Side-chain swaps in a minibinder against a DUF1857 family protein

Target, a DUF1857 family protein: MQFEHLIQINDLTQMLTPLLTRQQLWQGLVYRAESPMAFMDHVDEVTLLERGPDWVQRKMVMGKLTVTDKIQYERETRVHYHTEASAEHGGGQMIMKIEEPSPEALFVRFTYITPHPDSPDPETAHYLEFLKSAWRETDIDTVRKIRELAASGQLG

Starting binder: MLTRLERFNRIAVAPVAQGFPIDQAPETNPEITEEDVKELKRLLIKVNEEGELSEEELDEFEYFVKKFFGR

Structure prediction before any mutation:
Amino acid sequence: MQFEHLIQINDLTQMLTPLLTRQQLWQGLVYRAESPMAFMDHVDEVTLLERGPDWVQRKMVMGKLTVTDKIQYERETRVHYHTEASAEHGGGQMIMKIEEPSPEALFVRFTYITPHPDSPDPETAHYLEFLKSAWRETDIDTVRKIRELAASGQLG
Amino acid sequence: MLTRLERFNRIAVAPVAQGFPIDQAPETNPEITEEDVKELKRLLIKVNEEGELSEEELDEFEYFVKKFFGR
């Protein structure tokens, strides 16, 4: 299954609303990747296991669940999360891509790629709608936190 | 202040929890049964669609969140 949705970051019709720069938005997305405990209440522990010039490997502890993933960066453009399939996790990908169709008109496109069927039975389809709703809410929360960090001077 | 339901919804609903597929939990945790999976899914769907659970259903939800996620 592949699911995506778009969140508007800067609404240029809102003259009184502070705008994020692309650099601030990028720093927020990287901060989420490397300090997920600041964004997600259910993450108990994060360890950055290994790092390259444009990637990091993480281990996260969430109660009984331990997840290892690899995050690929494309500077000021994309954060790409890869989770390998394991006994405890079906695997998948999540991509956060910054889009700027005109100057300062910033959006983030969130893409989820999971092993769930594309044409599920009605009961499974019902559960998948719950998952999509959960992903939307989490991504809205992510953007809200990035705005808070920017407003408090914690991003560039 | 988050309500009891709002706190557990965040813990059970968060995208990181999707890295723990509840369907496959019985394979890695013998204490979790197929019936547990079915009931947790029912509660998750109900919360998403109706926005509320009874007090008894909240107790069940809390029980399953602890059983599946240790929270």

Every structure and every effect on binding here is a computational prediction, not a measurement.

Q: If we swap Ala17 to Tyr in the binder's first helix, should we expect an improvement?

A: No, expect a decline. Alanine has no steady contact, while tyrosine rests against the target's Met94, Tyr112 and Trp135. The binder shifts and neighbouring contacts rearrange, suggesting that the ring fits only by displacing it. The starting design remains the incumbent, the best so far.

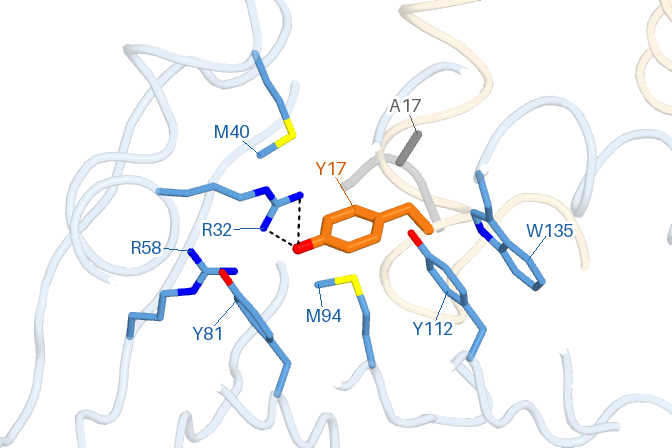
Ala17 to Tyr, with the old binder laid onto the new pose: old side chain gray, new one orange, and target residues, including Met94, Tyr112 and Trp135, blue. Here and below, any dashes link polar atoms that lie close in one sampled model; a bond that most other predictions lack is treated as absent in the text.

Q: Is Thr28 to Asn, in binder helix 2, positive, negative or null for affinity?

A: Null, as predicted here. Threonine grazes the target's Ala87 and Glu88, while asparagine hydrogen-bonds to their backbone. These bonds may merely replace bonds to water. The incumbent stays.

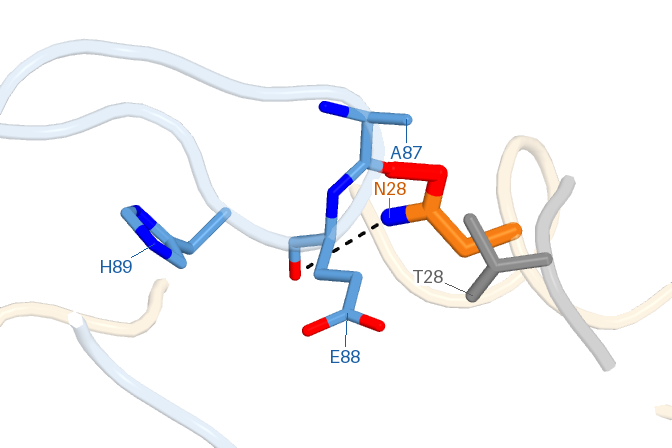
Thr28 to Asn beside target Ala87, Glu88 and His89.

Q: Ile45 to Ala, in binder helix 3: keep or toss?

A: Toss; predicted binding worsens. Isoleucine lies against the target's His126 and Tyr127, and with alanine the binder cannot be placed confidently. A lone methyl probably covers too little of those rings.

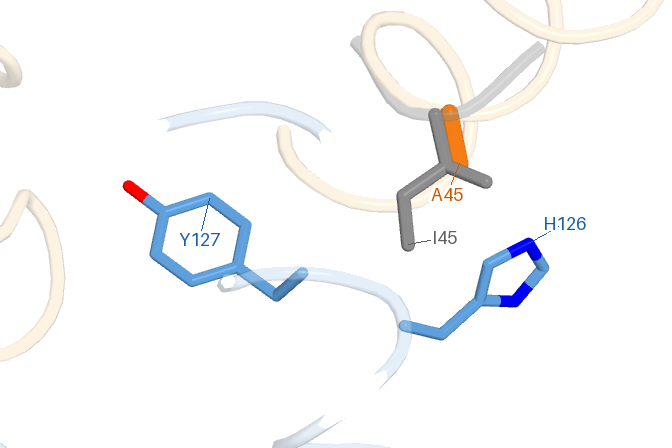
Ile45 to Ala, laid onto the earlier pose, with target His126 and Tyr127.

Q: Following Phe68 to Leu in binder helix 4, how does the design compare with the incumbent?

A: It is predicted to bind far worse. No reliable pose emerges, although phenylalanine only brushes the target's Lys64. That contact does not explain the loss; perhaps the ring supports the binder's own fold.

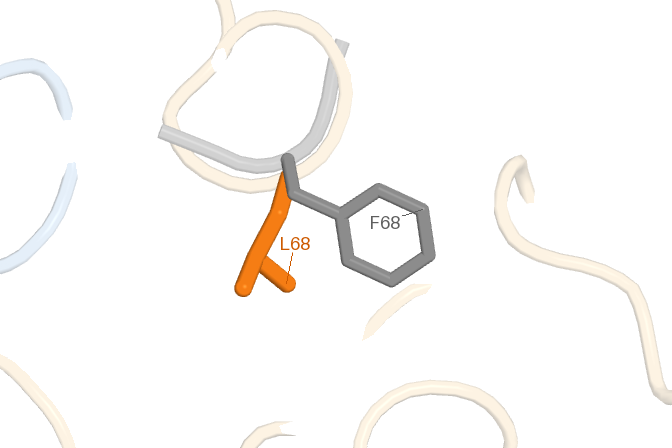
Phe68 to Leu, with no target residue near enough to draw.

Q: After Phe69 to Glu in helix 4, does the binder hold the target more or less tightly?

A: Far less tightly, by prediction. Phe69 makes a backbone-to-backbone hydrogen bond with the target's Lys64, and the new design's placement is uncertain. Glutamate could form that bond too, so the side chain may matter for positioning this segment.

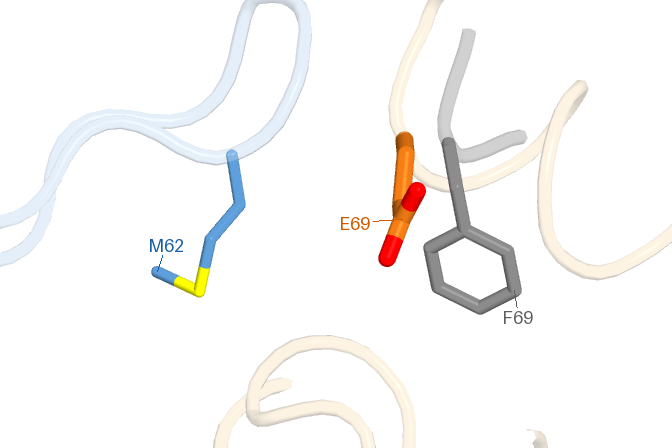
Phe69 to Glu near target Met62.

Q: If we swap the binder's Ile45 to Trp, should we expect an improvement?

A: No, expect weaker binding. Isoleucine's fit against the target's His126 and Tyr127 gives way to an uncertain pose. Since alanine also loses, the site seems to need a particular size and shape.

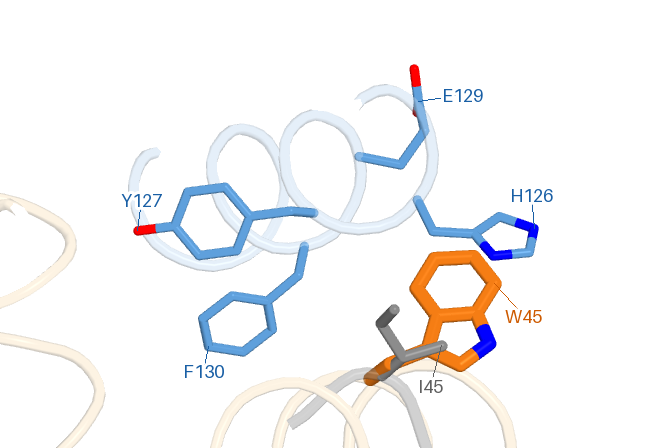
Ile45 to Trp with target His126, Tyr127, Glu129 and Phe130.

Q: How does Arg10 to Lys, in binder helix 1, rate for affinity: positive, negative or null?

A: Strongly negative, as computed. Arginine forms a salt bridge with the target's Asp41, and the lysine design finds no convincing placement. Positive charge alone is apparently not enough.

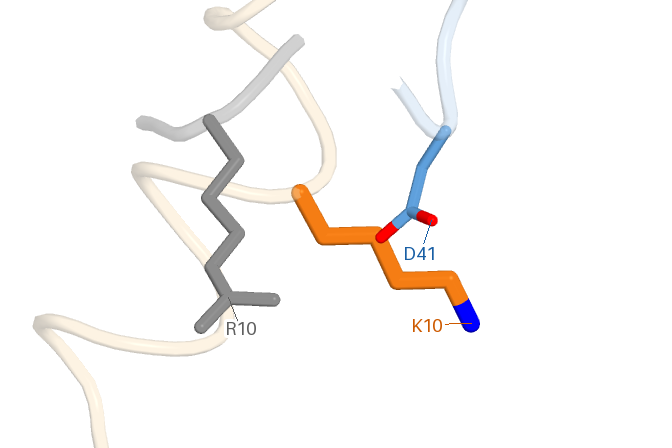
Arg10 to Lys, laid onto the earlier pose, with target Asp41.

Q: Glu60 to Arg, in binder helix 4: keep or toss?

A: Keep; predicted binding improves. Neither residue touches the target steadily. Elsewhere, binder Arg71 gains contact with target His42, while binder Pro21 loses target His89. The charge reversal may act indirectly, but the contacts leave the cause open. This design becomes the incumbent.

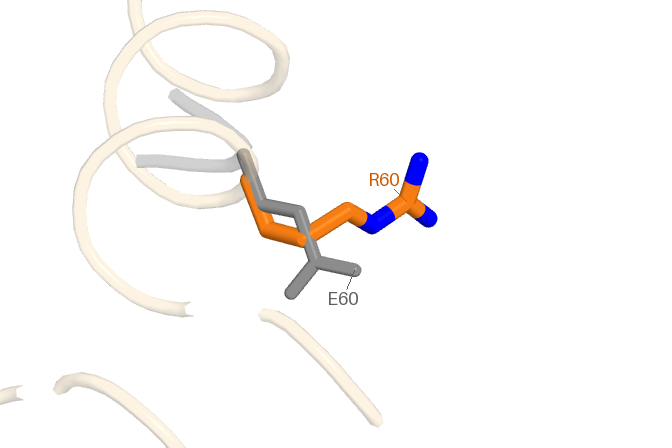
Glu60 to Arg, with no target residue near enough to draw.

Q: Following Asn48 to Glu in binder helix 3, how does binding compare with the incumbent's?

A: It is expected to be worse. Both residues lie against the target's Phe130 and hydrogen-bond to its Ser133. Glutamate, however, brings a negative charge close to the target's Glu137, and repulsion is the likely cost.

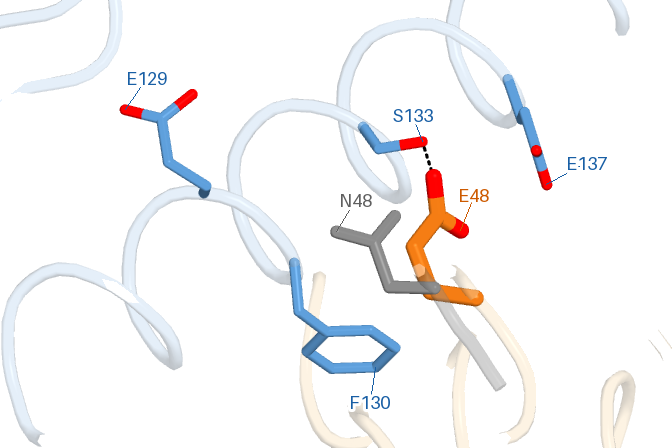
Asn48 to Glu with target Phe130, Ser133 and Glu137.

Q: After Ala14 to Gly in helix 1, does the binder bind more or less avidly?

A: More avidly, the prediction says. Alanine sits against the target's His42, which glycine only skims, and binder Pro21 regains target His89. Removing the methyl may let the helix settle better, despite glycine's usual cost to helices. The new incumbent carries Gly14 and Arg60.

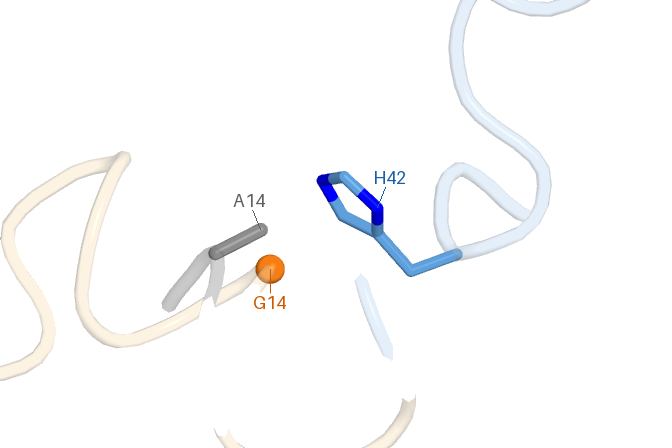
Ala14 to Gly beside target His42.

Q: If we swap the binder's Ala17 to Leu, should binding improve?

A: No, a decline is expected. In this incumbent, the backbone of Ala17 hydrogen-bonds to the target's Trp135. Leucine contacts target Ala134 and Trp135 but loses that bond. As with tyrosine, bulk seems to hinder a close approach.

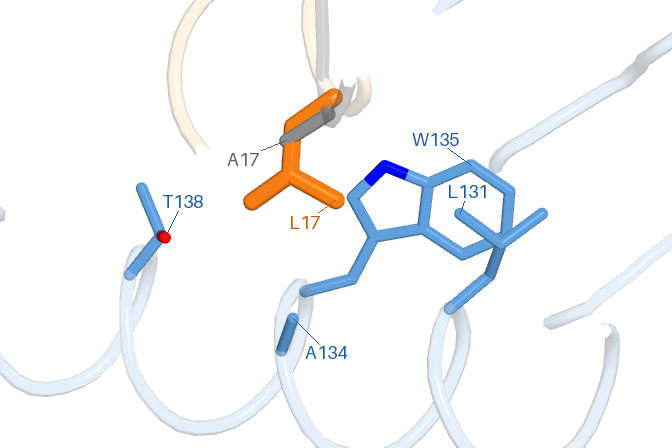
Ala17 to Leu with target Leu131, Ala134, Trp135 and Thr138.

Q: Is Gly19 to Pro, in the loop after binder helix 1, positive, negative or null for affinity?

A: The prediction is strongly negative. Glycine lightly touches the target's Glu88, His89 and Gly90, and proline leaves no dependable pose. Its ring restricts the backbone and removes the amide hydrogen, either of which could upset this turn.

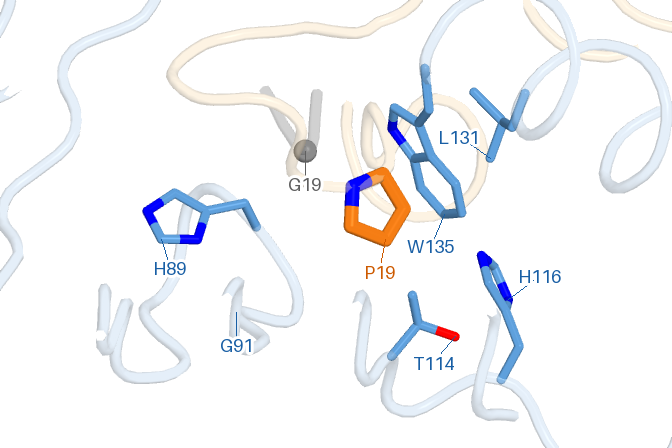
Gly19 to Pro with target residues including His89, Gly91 and Trp135.

Q: Arg10 to Lys again, now on the binder with Gly14 and Arg60: keep or toss?

A: Toss; modelled binding worsens greatly. This time lysine retains the salt bridge to the target's Asp41, and contacts elsewhere are both gained and lost. Arginine's reach or broad charged tip may matter, but the contacts give no clear reason.

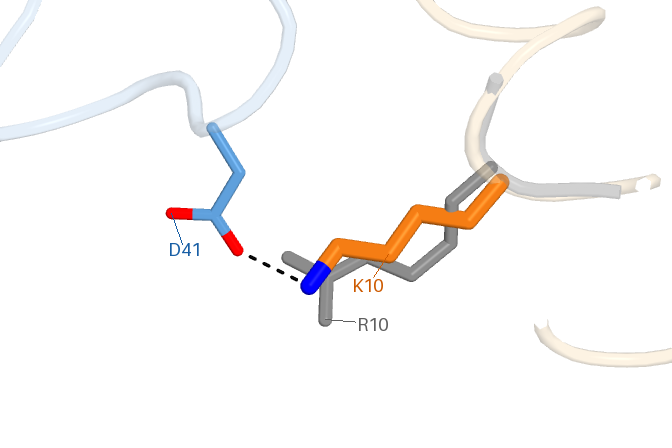
Arg10 to Lys beside target Asp41.

Q: Following Ile45 to Phe, how does the binder compare with the incumbent?

A: Its computed binding is far worse. Phenylalanine keeps the target's His126 but loses Tyr127, and the bonds from binder Arg10 to target Asp41 and from binder Gln18 to target His89 disappear. The flat ring probably seats the binder differently than branched isoleucine does.

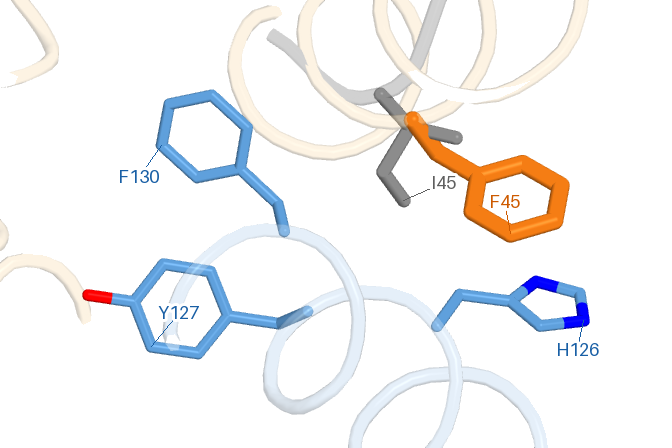
Ile45 to Phe with target His126, Tyr127 and Phe130.

Q: After Glu49 to Asp in helix 3, does the binder hold on more or less tightly?

A: Less tightly, as modelled. Both acids hydrogen-bond to the target's His126, but only glutamate also lies against it. Aspartate, one methylene shorter, seems unable to do both.

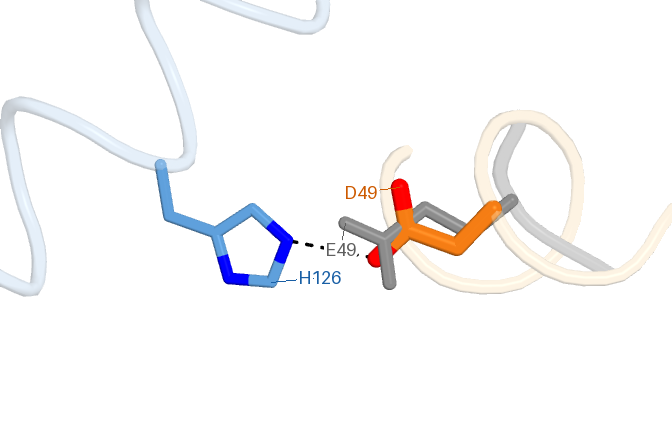
Glu49 to Asp beside target His126.

Q: If we swap the binder's Phe69 to Tyr, should we expect an improvement?

A: No, expect a large decline. Here phenylalanine only grazes the target's Gly63 and Lys64, while tyrosine pairs backbones with Lys64 and contacts Leu65. These gains do not explain the loss. Given the glutamate result, a polar group may be unwelcome here.

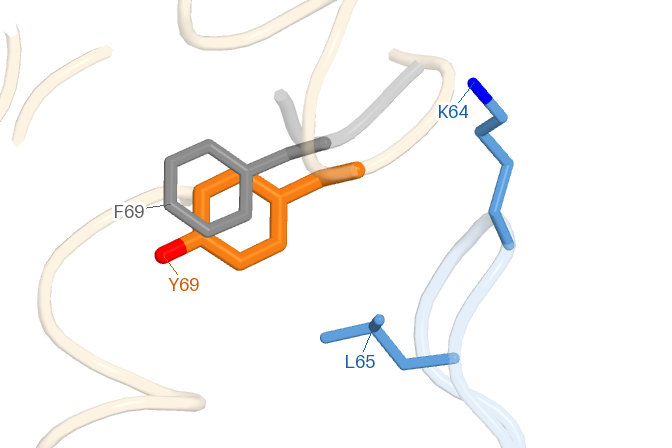
Phe69 to Tyr with target Lys64 and Leu65.

Q: How does Pro15 to Tyr, in binder helix 1, rate for affinity: positive, negative or null?

A: Positive, by prediction. Proline contacts the target's His42, while tyrosine also reaches its Met62 and Leu65. Binder Ile11, Ala17 and Gln18 gain contacts too. Covering this nonpolar patch plausibly outweighs the losses, which include the salt bridge from binder Arg10 to target Asp41. The swap is kept.

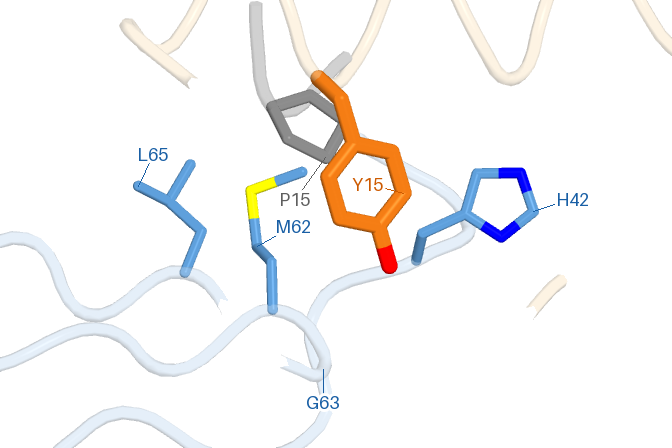
Pro15 to Tyr with target His42, Met62, Gly63 and Leu65.

The best design overall combines Glu60 to Arg, Ala14 to Gly and Pro15 to Tyr. It is predicted to bind far better than the start, through a confidently modelled interface.

Final binder: MLTRLERFNRIAVGYVAQGFPIDQAPETNPEITEEDVKELKRLLIKVNEEGELSEEELDRFEYFVKKFFGR

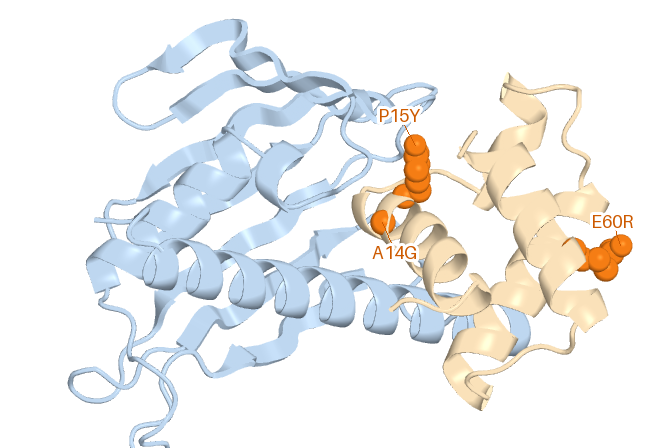
The final complex, target pale blue and binder pale orange, with the changes at positions 14, 15 and 60 as orange spheres.

The predictions favor an interface carried mainly by binder helices 1 and 3. In helix 1, they favor glycine at 14, a tyrosine at 15 spanning target His42, Met62 and Leu65, and a small residue at 17 beside target Trp135. The binder's Val13, Val16 and Leu44 cover target Phe130, its Gln18 meets target Met40, Met60 and Met62, and its Arg71 pairs with target Asp44, though no swap tests these positions.

In helix 3, the predictions favor isoleucine at 45 against target His126 and Tyr127, a neutral hydrogen-bonding residue at 48 for target Ser133, and glutamate's length at 49. They also favor keeping the binder's Arg10, Gly19, Phe68 and Phe69, and placing arginine at 60, although none is a main contact in the final complex. They disfavor bulk at 17, proline at 19, alanine or aromatic rings at 45, an acid at 48 and polar groups at 69.